An exposed isoleucine, on a helical stretch beside a strand rich in arginine, sat at the middle of this site on an ABM domain-containing protein. The binder was a nanobody (VHH). Every structure and binding outcome here was predicted by computer, and none was measured.

Target sequence: MAATDNANQNLVVTAFWEVNSGEEGTVADLLKDFLPQAQREPGVKAFQIHQNVAKPREFFFYEVFAGEAAFAEHQQTDHFKNIILGQAIPKLARRERSQFRFI

Starting nanobody: EVQLVESGGGLVQPGGSLTLSCAASGFIYRVDFMAWYRQAPGKKRELVAGILYDGSTLYADSVKGRFTISRDNAKNSVYLQMNSLRAEDTAVYYCAADAALPDDPGKSYFYWGQGTLVTVSS

Predicted starting complex, target first:
């Protein structure tokens, strides 16, 4: 077991969004455009976006990065800046993010 | 209590300049992302400029070359220098921040200020 190689540990990021009333469809379309671009990033090991079945204003993100550097690079991409920061964020009532490691 | 307070808005003639300031208070942990968004009459809120803790920036195409965002990490303040103002820059400008709650560093949230009005008119 390589007990000392922590530099490449996967980083799990979860996000929860509550979209402004009436913006659900627009945000879903933005996310459909965003998702394949995020999934093609070299440092992204998994990227999934889910809409709550009973509460369509609510979205949940499950994201796995190759490490903190990959997560930082993700936030510098054109698709993150243009779609997430530029278009989606102003349509949200609430946005939470949390970080985890694999157990 | 977490607060974002904008100042510096006002009436200015086309071609003029304004500096917007936003003071963030009540944050114990570093504020990762700070930004200015704006909402013009009859339009949806849009990003104007953002700045990360490491100083890297992003700008809407409509303001590139005219607006400059900066931040003071020690004060948790963000500034927007607006030059060569145009009538279409008329909007309420909102400060925004992405940061952890003081009592829950494992989560971060996106916060909004109340806005400051900028009017560009003859």
């Amino acid at each position: 077991m390589a007990a000392t190689d922590n530099a490449n540990q996967n980083l799990v990021v979860t996000a929860f969004w509550e979209v402004n009333s009436g913006e659900e469809g627009t945000v879903a379309d933005l996310l459909k455009d965003f998702l394949p671009q995020a999934q093609r990033e070299p440092g992204v090991k998994a990227f999934q976006i889910h809409q709550n079945v009973a509460k369509p204003r609510e979205f949940f993100f499950y994201e796995v990065f190759a490490g903190e550097a990959a997560f930082a690079e993700h936030q510098q991409t054109d698709h993150f800046k243009n779609i997430i920061l530029g278009q989606a964020i102003p349509k949200l009532a609430r946005r939470e993010r949390s970080q985890f490691r694999f157990i | 209590e977490v607060q974002l307070v904008e100042s510096g808005g006002g009436l200015v003639q086309p071609g003029g300049s304004l500096t917007l300031s936003c003071a963030a208070s009540g944050f114990i942990y570093r504020v990762d992302f700070m930004a200015w968004y704006r909402q013009a009459p009859g339009k949806k809120r849009e990003l104007v400029a953002g700045i990360l803790y490491d100083g890297s920036t992003l700008y809407a195409d409509s303001v590139k070359g005219r607006f400059t965002i900066s931040r003071d990490n020690a004060k948790n303040s963000v500034y927007l220098q607006m030059n060569s103002l145009r009538a279409e820059d008329t909007a309420v400008y909102y400060c925004a921040a992405d940061a952890a709650l003081p009592d829950d560093p494992g989560k971060s949230y996106f916060y909004w200020g109340q806005g400051t009005l900028v009017t560009v008119s003859s």

Numbering runs sequentially along each chain and follows no antibody scheme. At the start, binder Y37, F110 and W112 surrounded that isoleucine, target I89, while CDR3 ran along the strand at target R95 to R97. Each variant was built on the baseline, meaning the best design up to that point.

G106A with F110R, both in CDR3, made the nanobody far less likely to bind, by the model. Binder F110 had rested against target I89 and R95 and paired with the R95 backbone, while binder G106 only grazed the strand. Arginine may suit that greasy, positively flanked spot poorly, but the variant could not be placed reliably enough to tell.

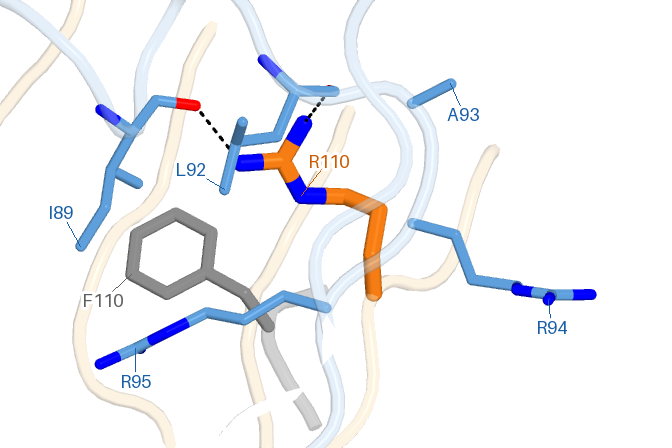
F110R near target I89 and R95, with the old side chain gray, the new one orange and target residues blue. Dashes in these pictures mark polar contacts in a single prediction; the text goes by what most predictions agree on, which may be fewer bonds.

L58I with D98P cut the predicted chance of binding sharply. Binder L58 had touched target K81 and L85, and binder D98 had formed salt bridges with target R95 and R97. No dependable pose emerged. Proline cannot form those bridges, a plausible cost, though the swaps were not separated.

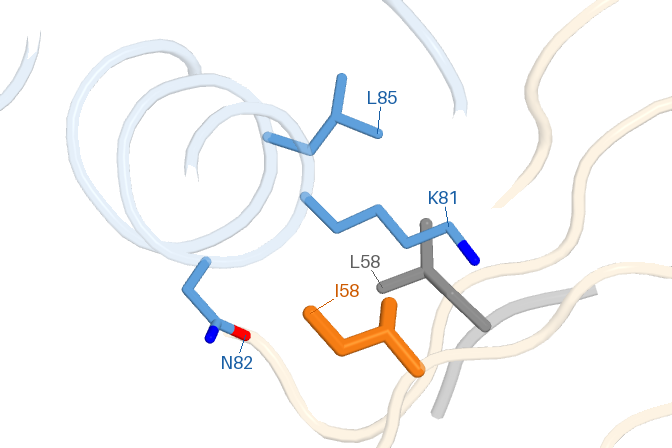
L58I beside target K81, N82 and L85.

F33I, in CDR1, was more likely to bind, by the model, and became the baseline. Phenylalanine had contacted target L85, whereas isoleucine reached both F80 and L85. Binder L52 also gained target Q76, although binder Y37 lost target I89. The smaller, branched side chain probably fitted this hydrophobic patch better.

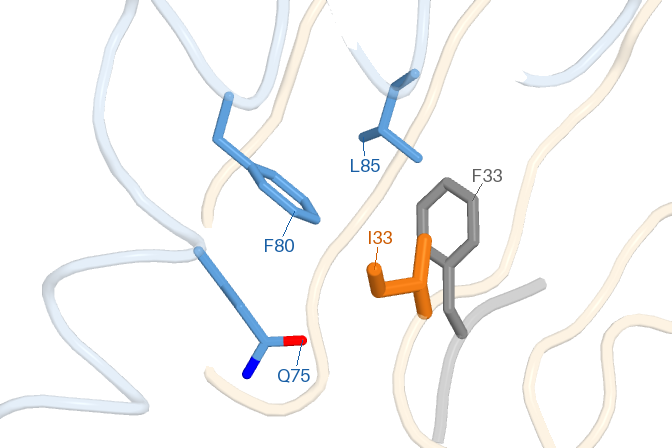
F33I among target Q75, F80 and L85.

R30G with S108N left the modelled likelihood of binding about the same, so neither was kept. Binder position 30 had no steady contact either way. Binder N108 retained serine's backbone hydrogen bond to target R97 and added packing there. A bond between backbones can survive a change of side chain, which may explain the tolerance.

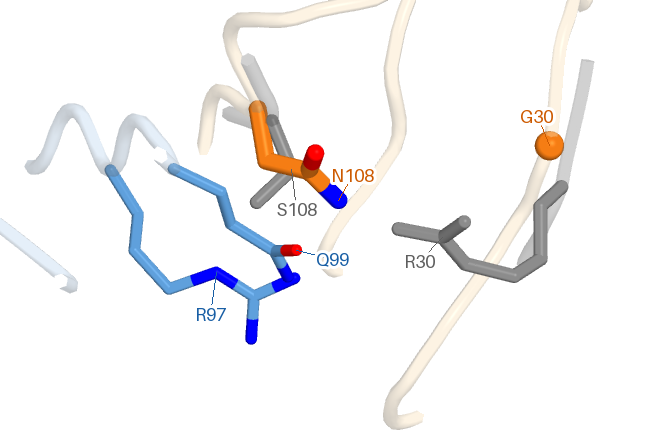
S108N and R30G, with target R97 and Q99.

With R30L and F110E, the model found binding less likely. Binder position 30 still made no lasting contact. Binder E110 kept the backbone bond to target R95 and added a salt bridge to it, but lost target I89. The new charge pair apparently could not replace the ring's hydrophobic contact.

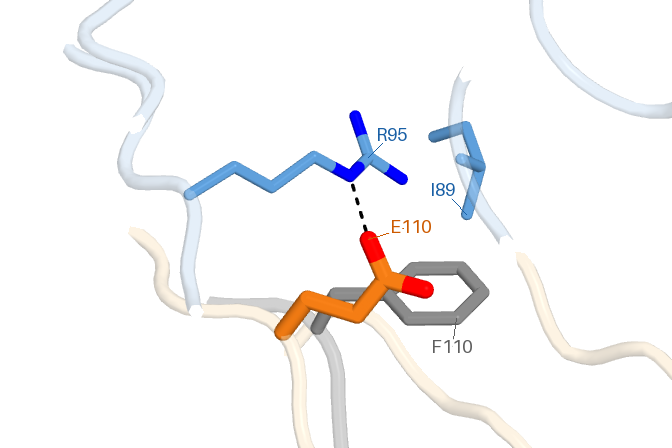
F110E beside target I89 and R95.

S56T and L58T, both in CDR2, made no real difference to the predicted chance of binding, and the baseline stood. Binder T56 settled against target Q76, which serine had only brushed, and binder T58 touched target K81 as leucine had. So modest a change in contacts fitted the flat result.

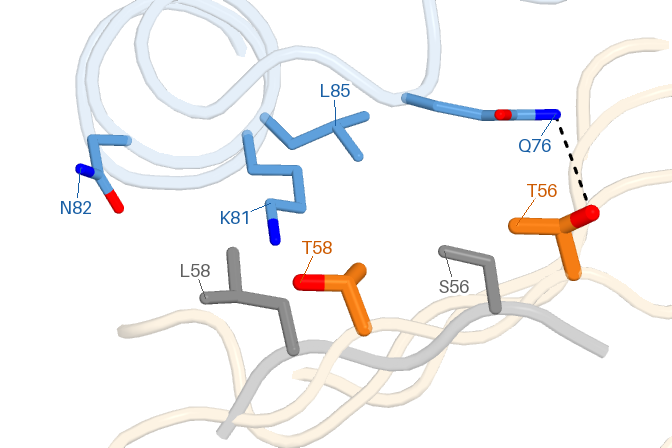
S56T and L58T near target Q76, K81 and N82.

D54S with K107Y raised the modelled likelihood of binding, and both were carried forward. Binder position 54 gave up its hydrogen bond to target Q76. Binder Y107 replaced lysine's salt bridge to target E96 with a hydrogen bond while still lying against it, and binder S108 gained packing on target R97. A stiffer ring may have steadied CDR3, but neither swap was tested alone.

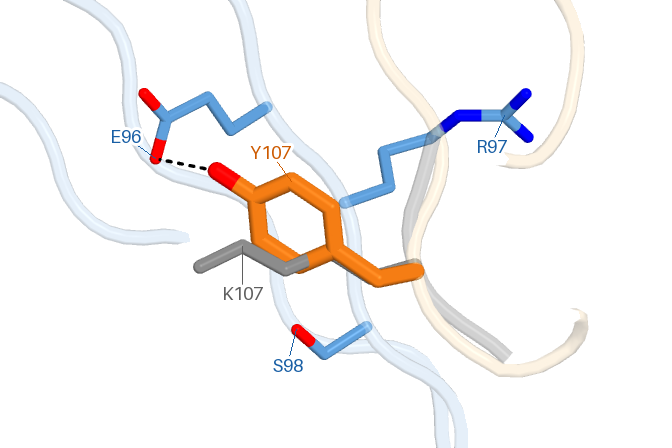
K107Y beside target E96, R97 and S98.

D98P with G106Y was far less likely to bind, by the model. Binder P98 lost the salt bridges to target R95 and R97. Binder G106 had by now formed a backbone hydrogen bond with target Q99, and tyrosine merely leaned on that residue. Binder R45 also left target P90. Either swap could have loosened the hold on the strand.

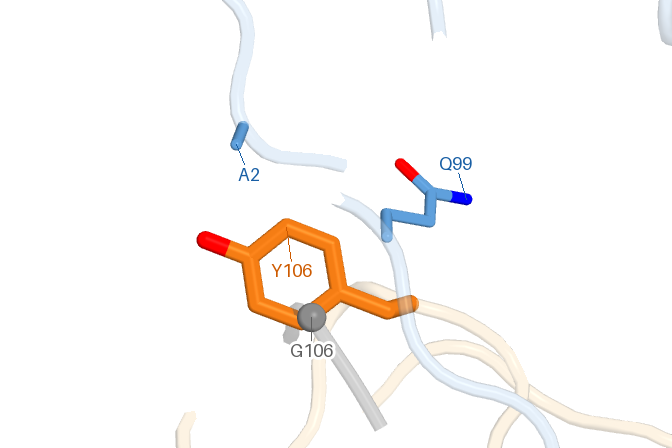
G106Y near target A2 and Q99.

L52E and Y107P together made predicted binding much less likely. Binder E52 traded packing on target Q76 for a hydrogen bond. Binder P107 lost target E96, and neighbouring G106 lost its backbone bond to target Q99. The salt bridge from binder K44 to target E23 went too. Proline's constrained backbone may have bent the loop away from the strand.

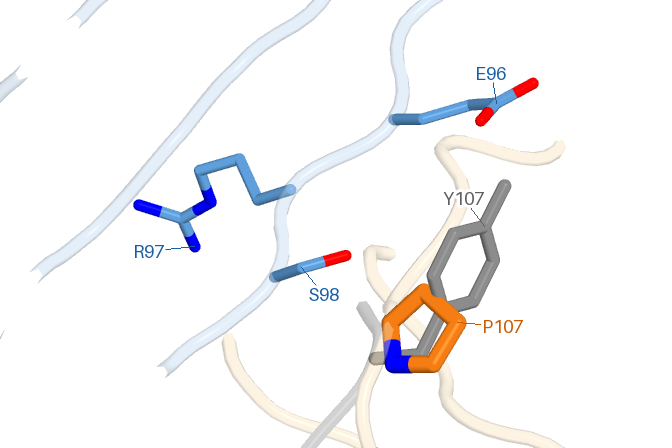
Y107P beside target E96, R97 and S98.

S108Y with Y109F was about as likely to bind as the baseline, by the model, and was not adopted. Binder Y108 kept its contacts with target R97 and reached Q99, while binder F109 touched target R94 as well as E96. Those gains may have been offset as binder R45 left target P90 and binder L58 left target N82.

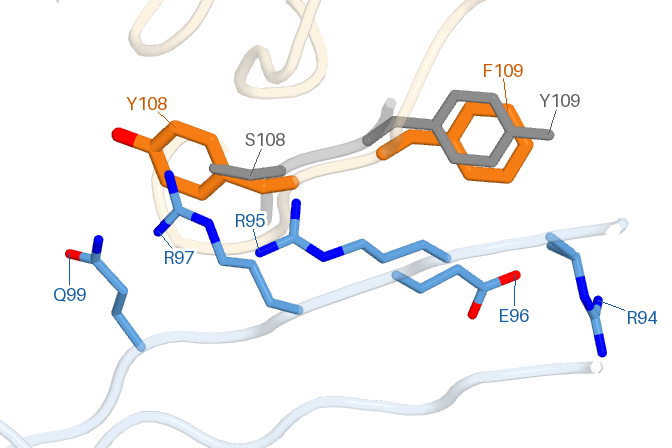
S108Y and Y109F along target R94, E96, R97 and Q99.

I33F, restoring the original residue, left the design far less likely to bind, by the model. The ring kept target L85 but lost F80, and the pose shifted, separating binder K44, R45 and L52 from target E23, P90 and Q76, respectively. This single swap supported the idea that phenylalanine was too bulky to seat well here.

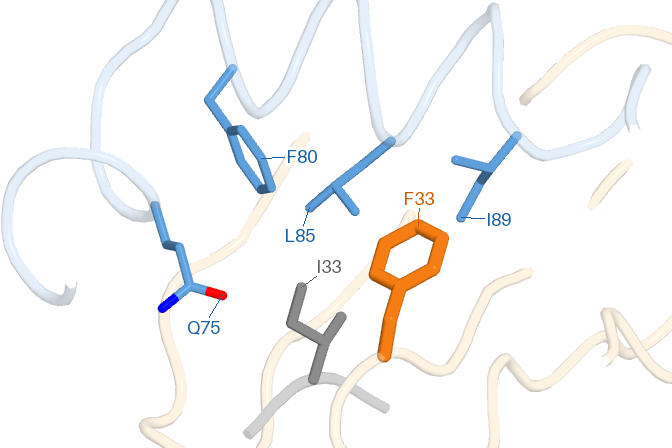
I33F among target F80, L85 and I89.

After S56L and G106R, the computed chance of binding fell steeply. Binder L56 exchanged a hydrogen bond to target K81 for packing on Q76, and binder R106 only skimmed the strand, without the backbone bond to target Q99. Binder Y107 also lost its hydrogen bond to target E96, and binder K44 its bridge to target E23. New hydrophobic contacts with target L85 and P90 seemingly did not compensate.

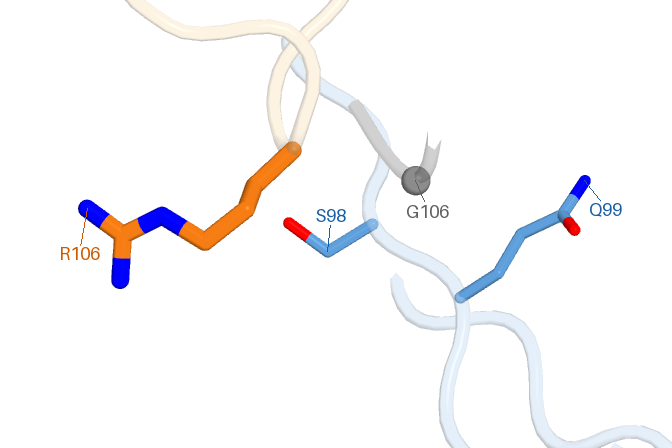
G106R beside target S98 and Q99.

G106R on its own made binding less likely, by the model. This time the backbone bond to target Q99 survived, but neighbouring binder Y107 moved off target E96 and onto S98. Glycine, with no side chain and unusual backbone freedom, probably allowed the loop shape that held the tyrosine in place.

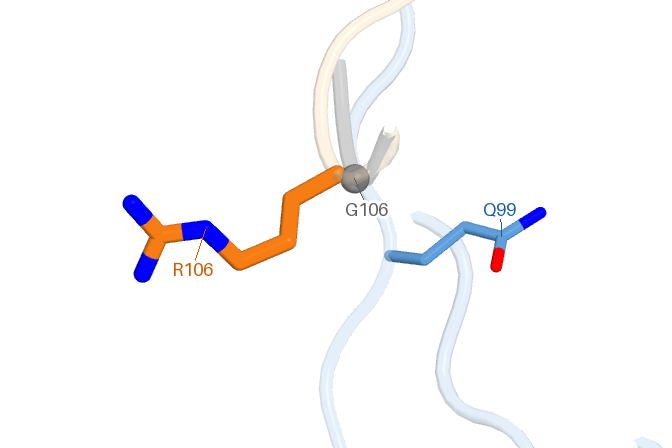
G106R next to target Q99.

Y53R with L58H, both in CDR2, improved the predicted odds of binding, and the pair joined the baseline. Binder position 53 had no stable contact before or after. Binder H58 lay against target K81 and N82 as leucine had, and added a hydrogen bond to N82. Meanwhile, binder L47 took over from I33 on target L85. Histidine's ability to both pack and hydrogen-bond plausibly suited this polar part of the helix, though Y53R may have contributed.

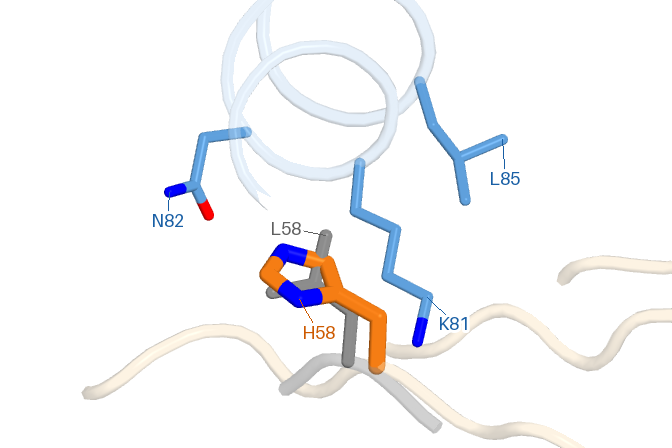
L58H beside target K81, N82 and L85.

L52E and H58Y left the model's outlook on binding essentially unchanged, and neither was retained. The pose shifted: binder E52 left target Q75 and Q76 for a salt bridge with R97, and binder Y58 moved from target K81 and N82 to Q75, F80 and L85. Binder I33, Y37 and K44 lost target F80, I89 and E23, respectively. One set of contacts appeared to have been traded for a comparable one.

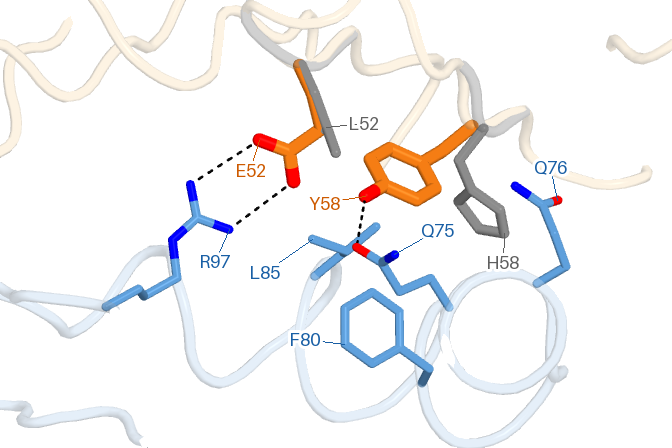
H58Y and L52E near target Q75, F80, L85 and R97, with the old binder laid onto the new pose.

G106Q with S108W lowered the modelled likelihood of binding. Both backbone bonds, to target Q99 and R97, persisted, and the tryptophan added packing on R97. However, binder Y107 again slid from target E96 to S98, and binder Y109 lost target R94. The resemblance to G106R alone suggested that replacing glycine was part of the cost.

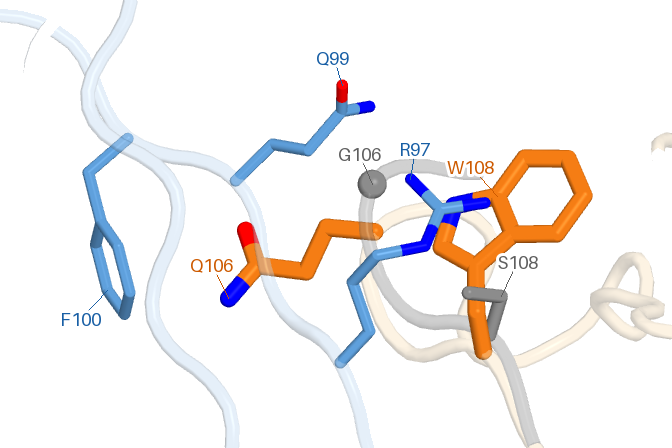
S108W and G106Q near target R97, Q99 and F100.

The variant with L52I and F110R was less likely to bind, by the model. Binder R110 still touched target I89 and hydrogen-bonded to the I89 and P90 backbone, but no longer paired with target R95. In the shifted pose, binder I52 left target Q76 and reached F80 and L85, while binder Y37 lost target L85 and I89. Arginine may have been drawn toward the helix and away from the positive strand, although the swaps were not separated.

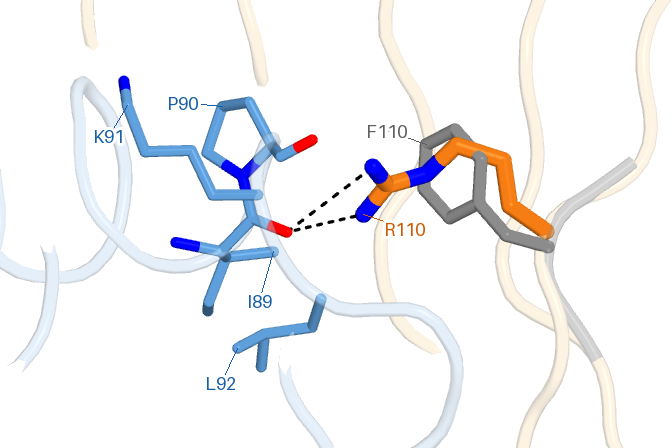
F110R near target I89 and P90, with the old binder laid onto the new pose.

G106Q paired with S108Q brought a large drop in the predicted chance of binding. Both backbone bonds held, binder Q108 added a hydrogen bond to target R97, and binder Y107 gained target S98. The only visible loss was binder Y109 on target R94, so the contacts did not explain the size of the drop.

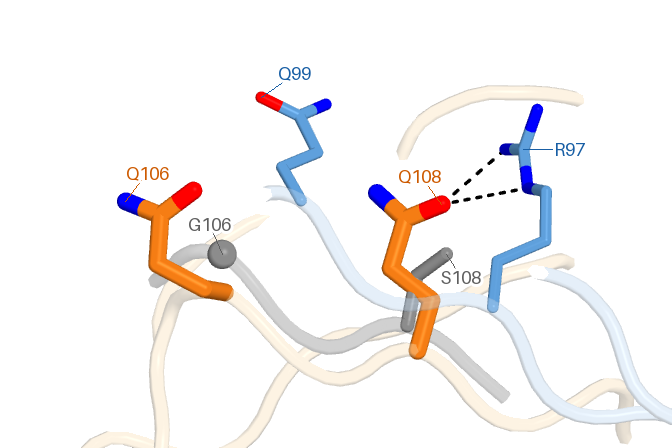
S108Q and G106Q beside target R97 and Q99.

The best design overall carried F33I, Y53R, D54S, L58H and K107Y. By the model, it was far more likely to bind than the starting nanobody, and its interface was predicted with confidence.

Final nanobody: EVQLVESGGGLVQPGGSLTLSCAASGFIYRVDIMAWYRQAPGKKRELVAGILRSGSTHYADSVKGRFTISRDNAKNSVYLQMNSLRAEDTAVYYCAADAALPDDPGYSYFYWGQGTLVTVSS

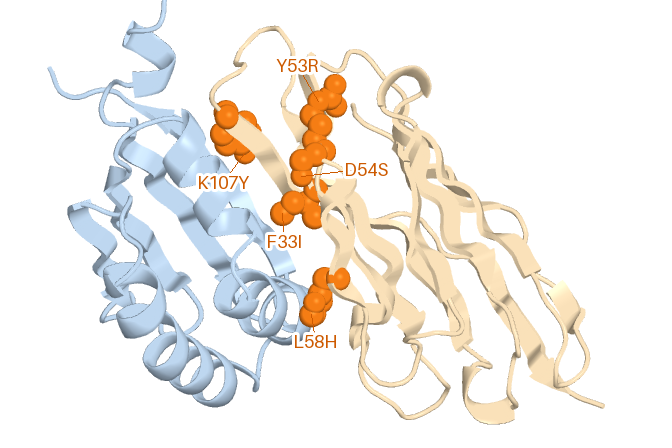
The whole final complex, with the target pale blue, the binder pale orange and the side chains that differ from the start as orange spheres.

On the target's helical face, the predictions favored well-fitted hydrophobic cover: binder Y37, F110 and W112 around target I89, and isoleucine rather than phenylalanine at binder position 33, against target F80. At the polar rim, they favored a design with binder H58 both packing on and hydrogen-bonding to target N82, and binder K44 paired with target E23.

Along the strand, they favored a CDR3 whose backbone at positions 106, 108 and 110 paired with target Q99, R97 and R95. That went with glycine at binder position 106, tyrosine at 107 against target E96, and aspartate at 98 bridging target R95 and R97. Binder positions 30, 56, 108 and 109 tolerated some swaps. The predictions argued against any side chain at 106, proline at 98 or 107, and a charge at 110, although most of that evidence came from paired swaps.